The target was a four-helix bundle protein from Alistipes, and the binder was a nanobody; both chains are numbered sequentially from their first residue.

Target sequence: MSKCNAEFVETIFGLMFETFWMAPYDPRRSDPVMACFERRARYASALLGKTKLASATEAQLYELRKAVADLEESVQWIGGSGLFPRADCTEALERVRRIRGVLAERRGVAAK

Starting nanobody sequence: QVQLVESGGGLVQAGDSLRVSCAGSGFTFSESVLGWFRQAPGKEREFVASILADDRTYYADSVRGRFTISRDNAESMMYLQMNSLKPEDTAVYYCAALTLDPDPSNKFGASLYWGQGTQVTVSS

In silico complex, binder last:
Amino acid sequence: MSKCNAEFVETIFGLMFETFWMAPYDPRRSDPVMACFERRARYASALLGKTKLASATEAQLYELRKAVADLEESVQWIGGSGLFPRADCTEALERVRRIRGVLAERRGVAAK
Amino acid sequence: QVQLVESGGGLVQAGDSLRVSCAGSGFTFSESVLGWFRQAPGKEREFVASILADDRTYYADSVRGRFTISRDNAESMMYLQMNSLKPEDTAVYYCAALTLDPDPSNKFGASLYWGQGTQVTVSS
Repeated sequence: MSKCNAEFVETIFGLMFETFWMAPYDPRRSDPVMACFERRARYASALLGKTKLASATEAQLYELRKAVADLEESVQWIGGSGLFPRADCTEALERVRRIRGVLAERRGVAAK
Repeated sequence: QVQLVESGGGLVQAGDSLRVSCAGSGFTFSESVLGWFRQAPGKEREFVASILADDRTYYADSVRGRFTISRDNAESMMYLQMNSLKPEDTAVYYCAALTLDPDPSNKFGASLYWGQGTQVTVSS
């Protein structure tokens, strides 16, 4: 039921705070690929964190799918950048693609 | 202005319990993802726990089963109940809030805010 969006936020938090974590003053912080990733990860997590998937409308699902697709694009850019180990980038991309797959299959509640 | 203010830290013995609190203001508390992070001396800040707007939770493996995050939207408070404390839990604990910007024309506008932290010290 709503288990899916908690799992999705958990996945994105793992990307922000484990897989692609950067210490203060890490030189990778100045790369615009990382700034874009952090913005998109924050937005996707915030949107998932406020949206009840069980009662989400098609408009809400559209915005979630778009936010996660943009996040996937940023993970692809990190993968192409050489800033992190390739295996970590491949795993991160697979996890985001699983989120996209679940969101793509879901239907919105007719309410409007 | 956004404010996050932690309280309830202190010195305790291993095996004790302690509850830390976070008061939030200046943002839509009830719609935000909230979390706790911690930073031990000489270490990087690490994730502890998070709670979604619908009260679903996620915990770091090192604290799962011992710590419980909760929220009270009516009072704009978040809590971390820490049981079975270990010396390894000694850290400054920070609350965090992840919230969408209120201006809907600001596409991808979400901000991560931090408190100033509260010290938790667990002696053996």

The structures, and the effect of every substitution, were computed with a structure prediction model and not measured at the bench.

According to the structural model, Leu98→Asp in CDR3 sharply decreased predicted binding to the target, so the starting design remained the current lead. Leu98 had packed against Phe13, Arg42, Ser45 and Ala46 of the target. With aspartate there, the model could no longer place the binder with confidence. A likely reason is that the small, charged side chain could not replace leucine's greasy bulk, even with Arg42 nearby.

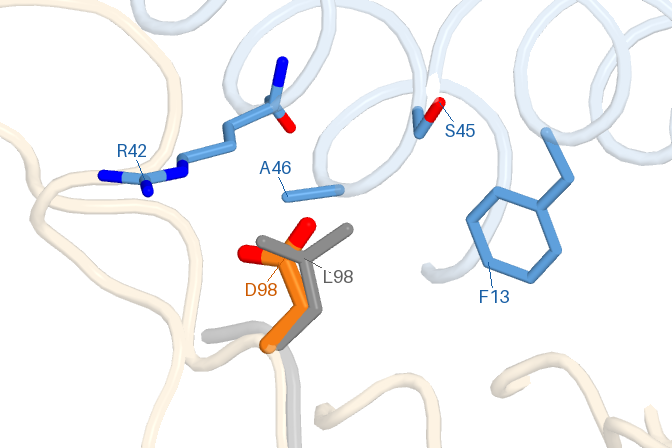
Close-up of Leu98→Asp laid onto the earlier design's pose, with the old side chain in gray, the new one in orange and target residues Phe13, Arg42, Ser45 and Ala46 in blue. Only one of the repeated predictions is pictured each time, with dashes for its possible hydrogen bonds; the description keeps to bonds found in a majority of the models.

The next mutant carried Phe108→Asp, also in CDR3; the binder was predicted to underperform the current lead by a wide margin, and the starting design was kept. Phe108 had packed against the target's Tyr43, and the mutant gave no dependable pose in which to look for a replacement contact. Aspartate has neither an aromatic ring nor a hydrophobic surface to offer a tyrosine, which probably explains the loss.

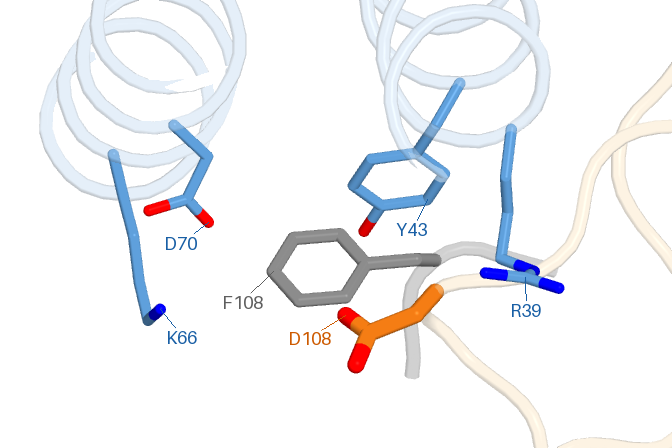
Close-up of Phe108→Asp, with target residues Arg39, Tyr43, Lys66 and Asp70.

Ala53→Ser in CDR2 was then scored together with Leu100→Phe and Gly109→Asn in CDR3. Predicted verdict: a large loss, with the lead unchanged. In the lead, Ala53 shared a backbone-to-backbone hydrogen bond with the target's Gly49, Leu100 packed against Tyr43, Ala46 and Lys50, and Gly109 only grazed Tyr43. None of these contacts could be traced in the mutant, whose docking was uncertain. Phenylalanine is bulkier than leucine and may have fitted poorly, but the three substitutions were not separated.

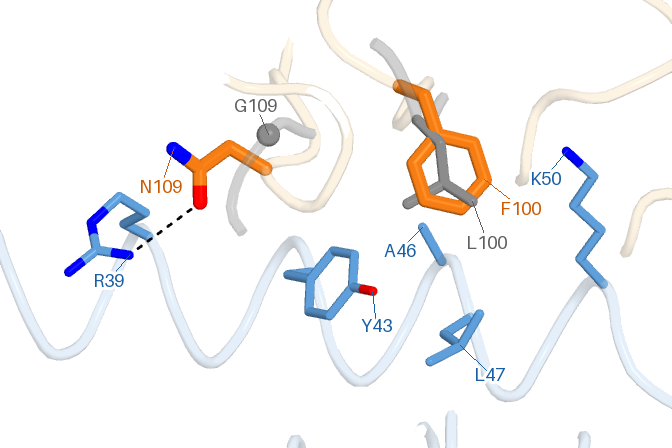
Close-up of Leu100→Phe and Gly109→Asn, with target residues Arg39, Tyr43, Ala46, Leu47 and Lys50.

Regarding the target, the Leu100→Asp mutant was predicted to be a far worse binder than the current lead, which stayed as it was. This substitution tested the same CDR3 position alone. Leucine's packing against Tyr43, Ala46 and Lys50 gave way to a placement the model did not trust. Aspartate could in principle have attracted the positively charged Lys50, yet the result suggests that losing the hydrophobic side chain mattered more.

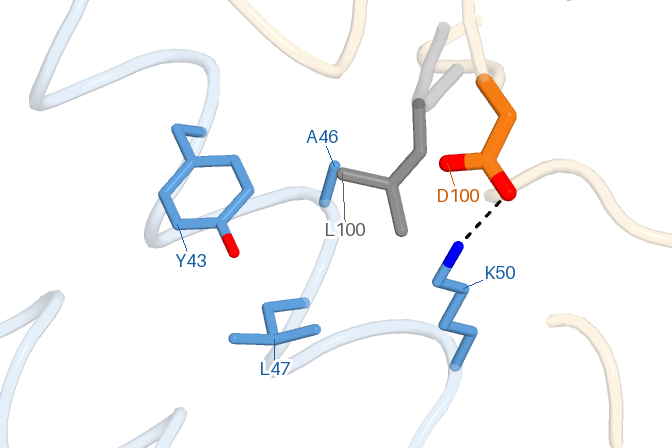
Close-up of Leu100→Asp, with target residues Tyr43, Ala46, Leu47 and Lys50.

According to the structural model, combining Leu52→Gln in CDR2 with Leu98→Pro and Phe108→Leu in CDR3 greatly decreased predicted binding, and the starting design was retained. Leu52 had packed against Asn5, Ala6, Val9 and Gly49, while Leu98 and Phe108 had covered the Phe13/Ala46 region and Tyr43 respectively. No reliable interface remained for comparison. Exchanging leucine for polar glutamine probably weakened a greasy patch, though the blame cannot be divided among the three changes.

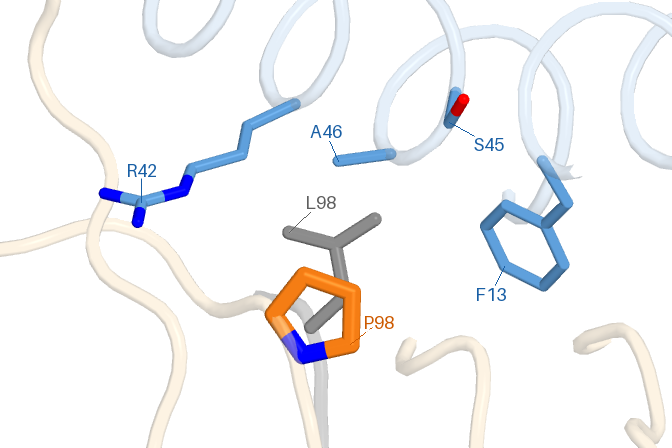
Close-up of Leu98→Pro laid onto the earlier design's pose, with target residues Phe13, Arg42, Ser45 and Ala46.

Phe108→Ile was assessed as a single substitution; the binder was predicted to fall far short of the current lead, which was not replaced. Isoleucine is hydrophobic, as phenylalanine is, but it has no aromatic ring. The phenylalanine had packed against Tyr43, and the mutant's pose was too uncertain to show whether isoleucine touched that residue at all. The likely inference is that greasiness alone did not suffice beside this tyrosine.

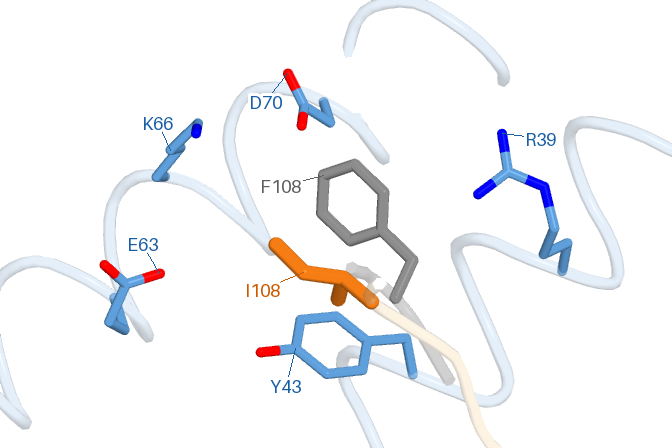
Close-up of Phe108→Ile, with target residues Arg39, Tyr43, Glu63, Lys66 and Asp70.

Ala53→His and Tyr58→Lys in CDR2 were scored with Lys107→Gly in CDR3. Predicted verdict: a heavy loss, leaving the lead as before. Ala53 had held its backbone hydrogen bond with Gly49, Tyr58 had packed against Glu10, and Lys107 had made no steady contact with the target. The new lysine could have met Glu10 as an opposite charge, but no trustworthy pose showed it doing so. Histidine's greater size at position 53 may have been one obstacle; the combination does not settle the matter.

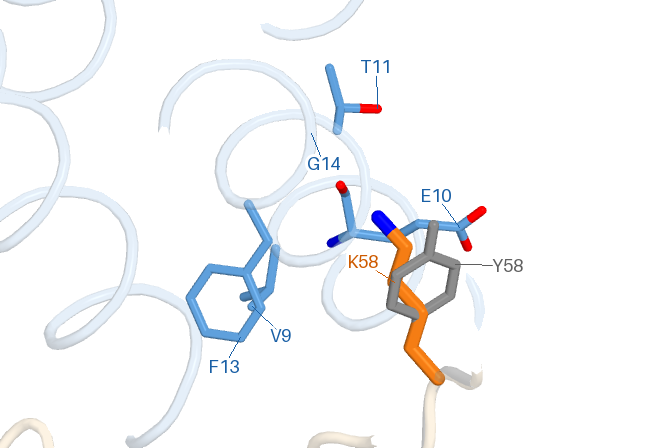
Close-up of Tyr58→Lys laid onto the earlier design's pose, with target residues Val9, Glu10, Thr11, Phe13 and Gly14.

Regarding the target, the mutant joining Ala53→His and Asp54→Gly in CDR2 to Phe108→Met in CDR3 was predicted to be a much worse binder than the current lead, and it was set aside. Asp54 had made only glancing contact with Lys52, so less was at stake there than at Ala53, bonded to Gly49, or Phe108, packed on Tyr43. The model found no secure arrangement for the mutant. Methionine is hydrophobic but not aromatic, which may have contributed.

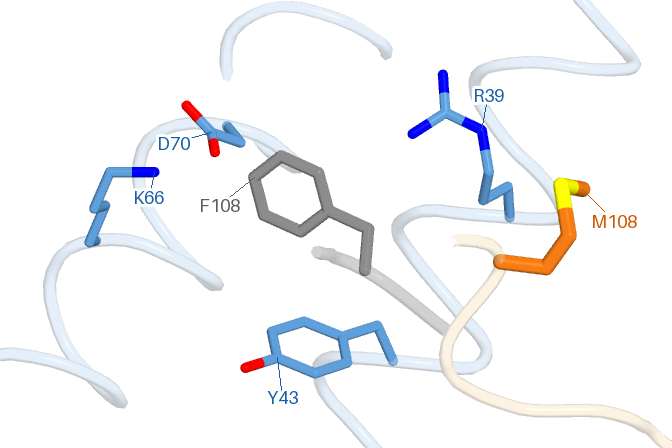
Close-up of Phe108→Met laid onto the earlier design's pose, with target residues Arg39, Tyr43, Lys66 and Asp70.

According to the structural model, Leu98→Gly strongly decreased predicted binding to the target, and the lead did not change. The substitution removed the side chain that had packed against Phe13, Arg42, Ser45 and Ala46, and confidence in the docked position went with it. Since glycine brings no charge, the outcome suggests that the missing hydrophobic bulk was itself enough to do the damage.

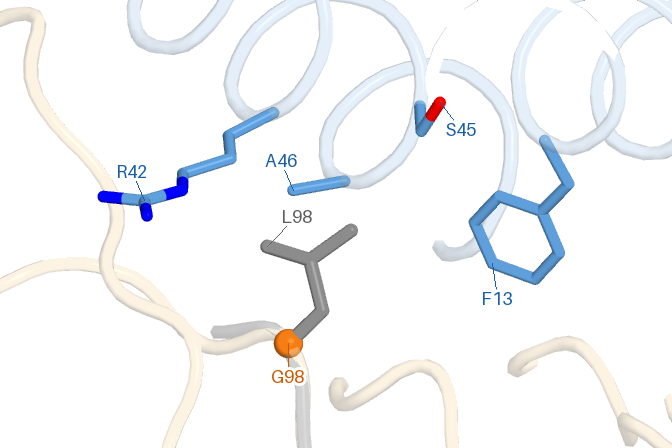
Close-up of Leu98→Gly laid onto the earlier design's pose, with target residues Phe13, Arg42, Ser45 and Ala46.

Tyr58→Gln in CDR2 was assessed with Leu98→Glu and Ala110→Ile in CDR3; the binder was predicted to underperform the current lead badly, so the starting design stood. Tyr58 had packed against Glu10, Leu98 against the Phe13/Ala46 patch, and Ala110 against Arg42. The altered interface could not be resolved with any assurance. Glutamate at position 98 probably suited its partly hydrophobic surroundings poorly, but the other two substitutions may also have contributed.

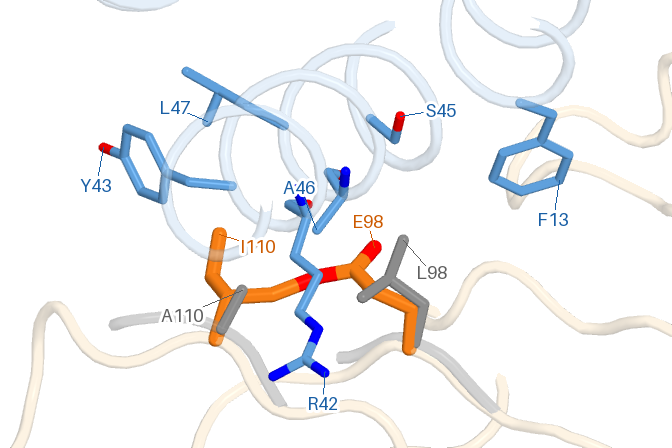
Close-up of Leu98→Glu and Ala110→Ile laid onto the earlier design's pose, with target residues Phe13, Arg42, Tyr43, Ser45, Ala46 and Leu47.

Ala53→Gly in CDR2 was scored alone. Predicted verdict: a loss, clear but less severe than those before it, and the lead was kept. Here the contacts could be compared. The backbone hydrogen bond between position 53 and Gly49 disappeared, leaving only a light touch, and the neighbouring Arg56 lost its side-chain hydrogen bond to the backbone of the target's Ser2. Glycine's greater backbone flexibility may have made the loop harder to hold in place.

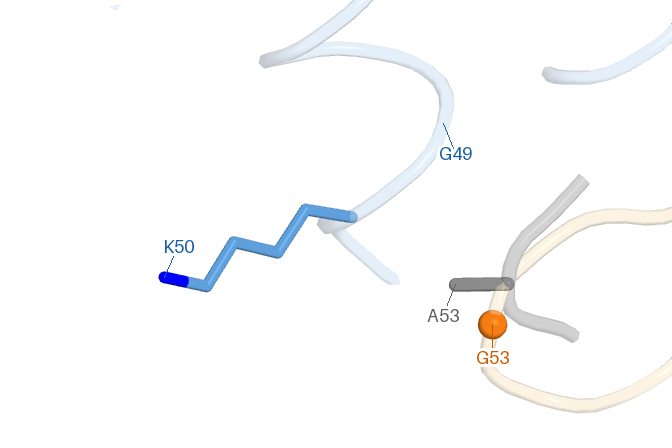
Close-up of Ala53→Gly, with target residues Gly49 and Lys50.

Regarding the target, the Leu98→Asn mutant was predicted to be a far worse binder than the current lead, which remained the starting design. Asparagine is uncharged but polar, and it is smaller than leucine. The packing against Phe13, Arg42, Ser45 and Ala46 had no confidently modelled successor. As with the other replacements here, the likely cause was the loss of a sizeable hydrophobic side chain.

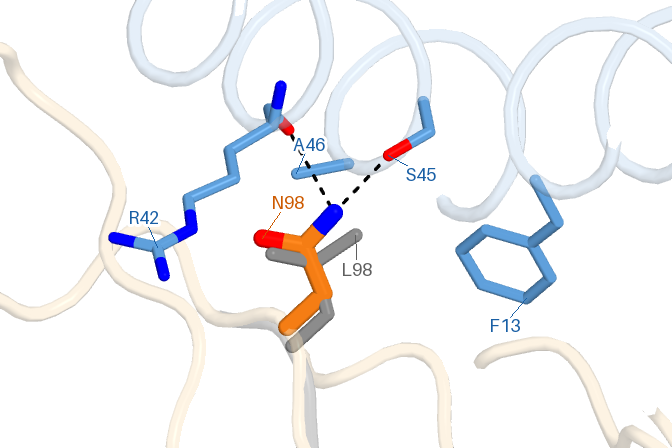
Close-up of Leu98→Asn, with target residues Phe13, Arg42, Ser45 and Ala46.

According to the structural model, Asp54→Leu and Arg56→Gln in CDR2, together with Leu112→Met in CDR3, greatly increased predicted binding to the target; this mutant became the current lead. Leu54 packed against Asn5, Gly49, Lys50, Thr51 and Lys52 and gained a backbone-to-backbone hydrogen bond with Gly49, where Asp54 had barely reached Lys52. Gln56 packed on Asn5, and its side chain hydrogen-bonded to the backbone of Ser2, Asn5 and Ala6; Arg56 had engaged Ser2 alone. Met112 touched Phe13 as well as Phe17. Ala53 also came to pack on Lys50, while Val33 lost its contact with Gly49. The broader hydrophobic cover from Leu54 is a plausible contributor, but the gain belongs to the combination.

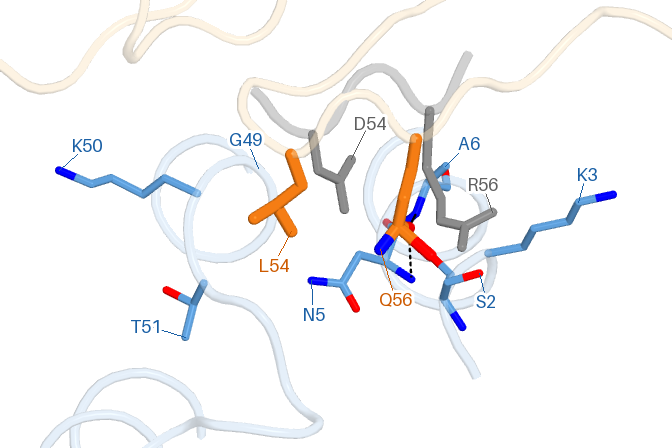
Close-up of Arg56→Gln and Asp54→Leu, with target residues Ser2, Lys3, Asn5, Ala6, Gly49, Lys50 and Thr51.

Leu54→Val was assessed on this new background; the binder was predicted to perform about as well as the current lead, and it was not carried forward. Valine kept the backbone hydrogen bond with Gly49 and the packing on Lys50, Thr51 and Lys52, but no longer packed against Asn5 or Gly49. Val33 regained its contact with Gly49. The shorter side chain probably accounts for the narrower reach, and the recovered contact may have offset it.

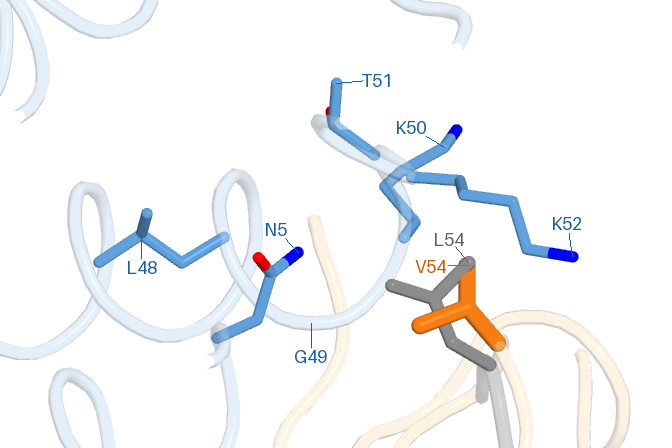
Close-up of Leu54→Val, with target residues Asn5, Leu48, Gly49, Lys50, Thr51 and Lys52.

Ala53→His in CDR2 was scored with Leu98→Ala and Met112→Asp in CDR3. Predicted verdict: a severe loss, with Leu54, Gln56 and Met112 retained in the lead. Ala53 had bonded to Gly49 and packed on Lys50, Leu98 had covered Phe13 and its neighbours, and Met112 had lain against Phe13 and Phe17. The mutant's binding position was left in doubt. A charged aspartate facing two phenylalanines was probably unfavourable, although the other changes could also have done harm.

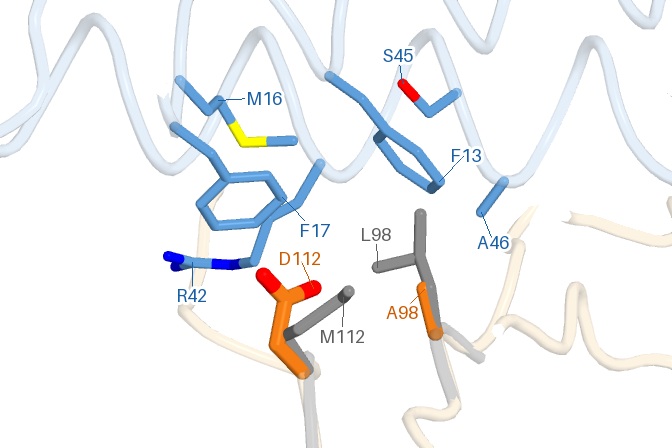
Close-up of Leu98→Ala and Met112→Asp laid onto the earlier design's pose, with target residues Phe13, Met16, Phe17, Arg42, Ser45 and Ala46.

Regarding the target, the mutant with Leu54→Asp and Tyr58→Arg in CDR2 and Leu98→Phe in CDR3 was predicted to be a far worse binder than the current lead, and was dropped. The first substitution restored the starting residue and gave up leucine's hydrophobic cover. Tyr58 had by then packed against Ala6, Glu7 and Glu10, yet arginine's opposite charge to the two glutamates did not secure a confident pose. Phenylalanine kept position 98 hydrophobic but made it larger, which may have strained the fit; the trial cannot isolate that effect.

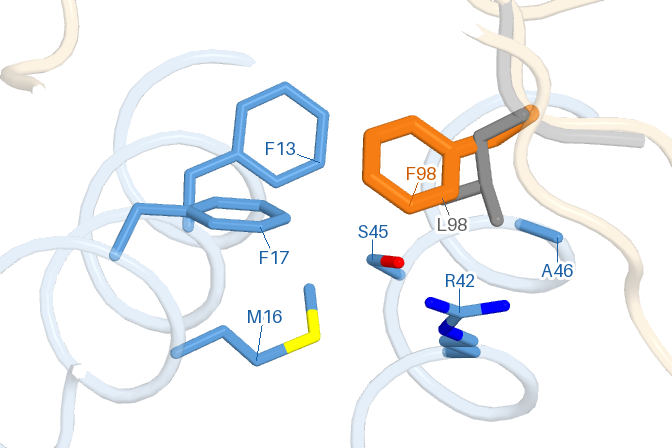
Close-up of Leu98→Phe, with target residues Phe13, Met16, Phe17, Arg42, Ser45 and Ala46.

According to the structural model, Leu54→Thr, Gln56→Asn and Thr57→Tyr, all in CDR2, left predicted binding to the target essentially unaffected, so the lead was retained. Thr54 kept the backbone hydrogen bond with Gly49 and the packing on Lys50, Thr51 and Lys52, but lost Asn5 and the packing on Gly49. Asn56 merely brushed Asn5 and Ala6, perhaps because its side chain is shorter than glutamine's. Tyr57, like Thr57, scarcely met Ala6. Elsewhere, Val33 packed on Gly49 and Phe37 on Phe13, which may have balanced the losses.

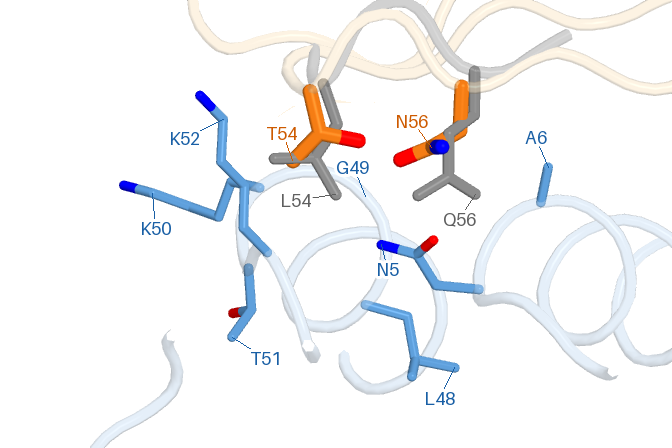
Close-up of Leu54→Thr and Gln56→Asn, with target residues Asn5, Ala6, Leu48, Gly49, Lys50, Thr51 and Lys52.

Leu54→Ile was assessed by itself; the binder was predicted to outperform the current lead by a clear margin, and it became the new lead. Isoleucine preserved all of leucine's listed contacts: packing on Asn5, Gly49, Lys50, Thr51 and Lys52, and the backbone hydrogen bond with Gly49. The framework residue Phe37 also packed on Phe13, but the same contact had appeared in the preceding, neutral mutant. The contacts therefore do not explain the improvement.

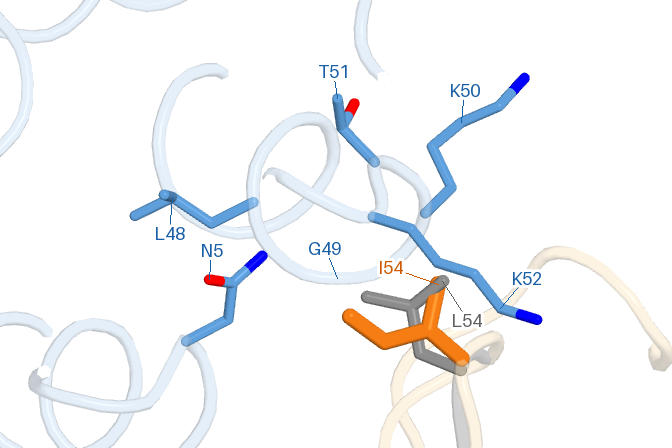
Close-up of Leu54→Ile, with target residues Asn5, Leu48, Gly49, Lys50, Thr51 and Lys52.

This last mutant was the best design overall. It differed from the starting nanobody by Asp54→Ile, Arg56→Gln and Leu112→Met, and was predicted to bind far better, through a confidently modelled interface.

Final nanobody sequence: QVQLVESGGGLVQAGDSLRVSCAGSGFTFSESVLGWFRQAPGKEREFVASILAIDQTYYADSVRGRFTISRDNAESMMYLQMNSLKPEDTAVYYCAALTLDPDPSNKFGASMYWGQGTQVTVSS

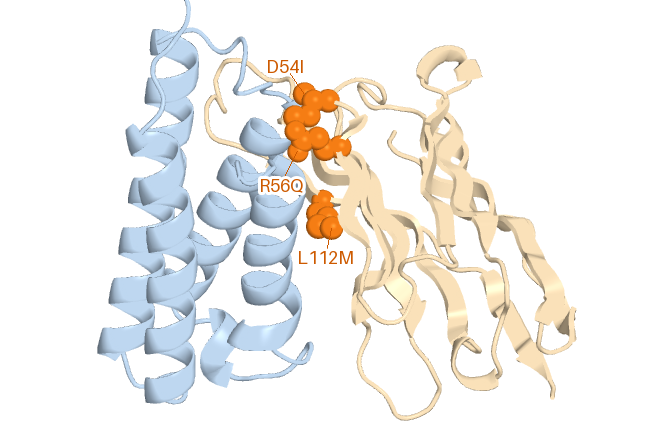
The whole final complex, with the target in pale blue, the binder in pale orange and the side chains that differ from the start as orange spheres.

Taken together, the predictions favored a binder that lays hydrophobic side chains over the target's Phe13, Phe17, Tyr43 and Ala46. Position 98 carried much of this interface and favored leucine: aspartate, glycine and asparagine each failed alone, while proline, glutamate, alanine and phenylalanine failed only in combinations. Position 108 favored an aromatic phenylalanine against Tyr43, since both aspartate and isoleucine were heavily penalized as single changes. Position 100 favored leucine over aspartate; the case against phenylalanine there is less certain.

In CDR2, position 53 favored alanine over glycine, with serine and histidine doubtful because they were tried only in company. Position 54 favored a hydrophobic side chain that reaches Asn5 through Lys52. Isoleucine ranked best, and valine matched leucine, as did threonine alongside other changes. Glutamine at 56 and methionine at 112 belonged to the successful combination, but their separate value remains unknown. Leucine at 52 and tyrosine at 58 are prudent to keep, although their replacements were never tested singly. Above all, the predictions advise against placing a charge at position 98, 100 or 108, and against trusting a nearby opposite charge to make up for lost hydrophobic packing.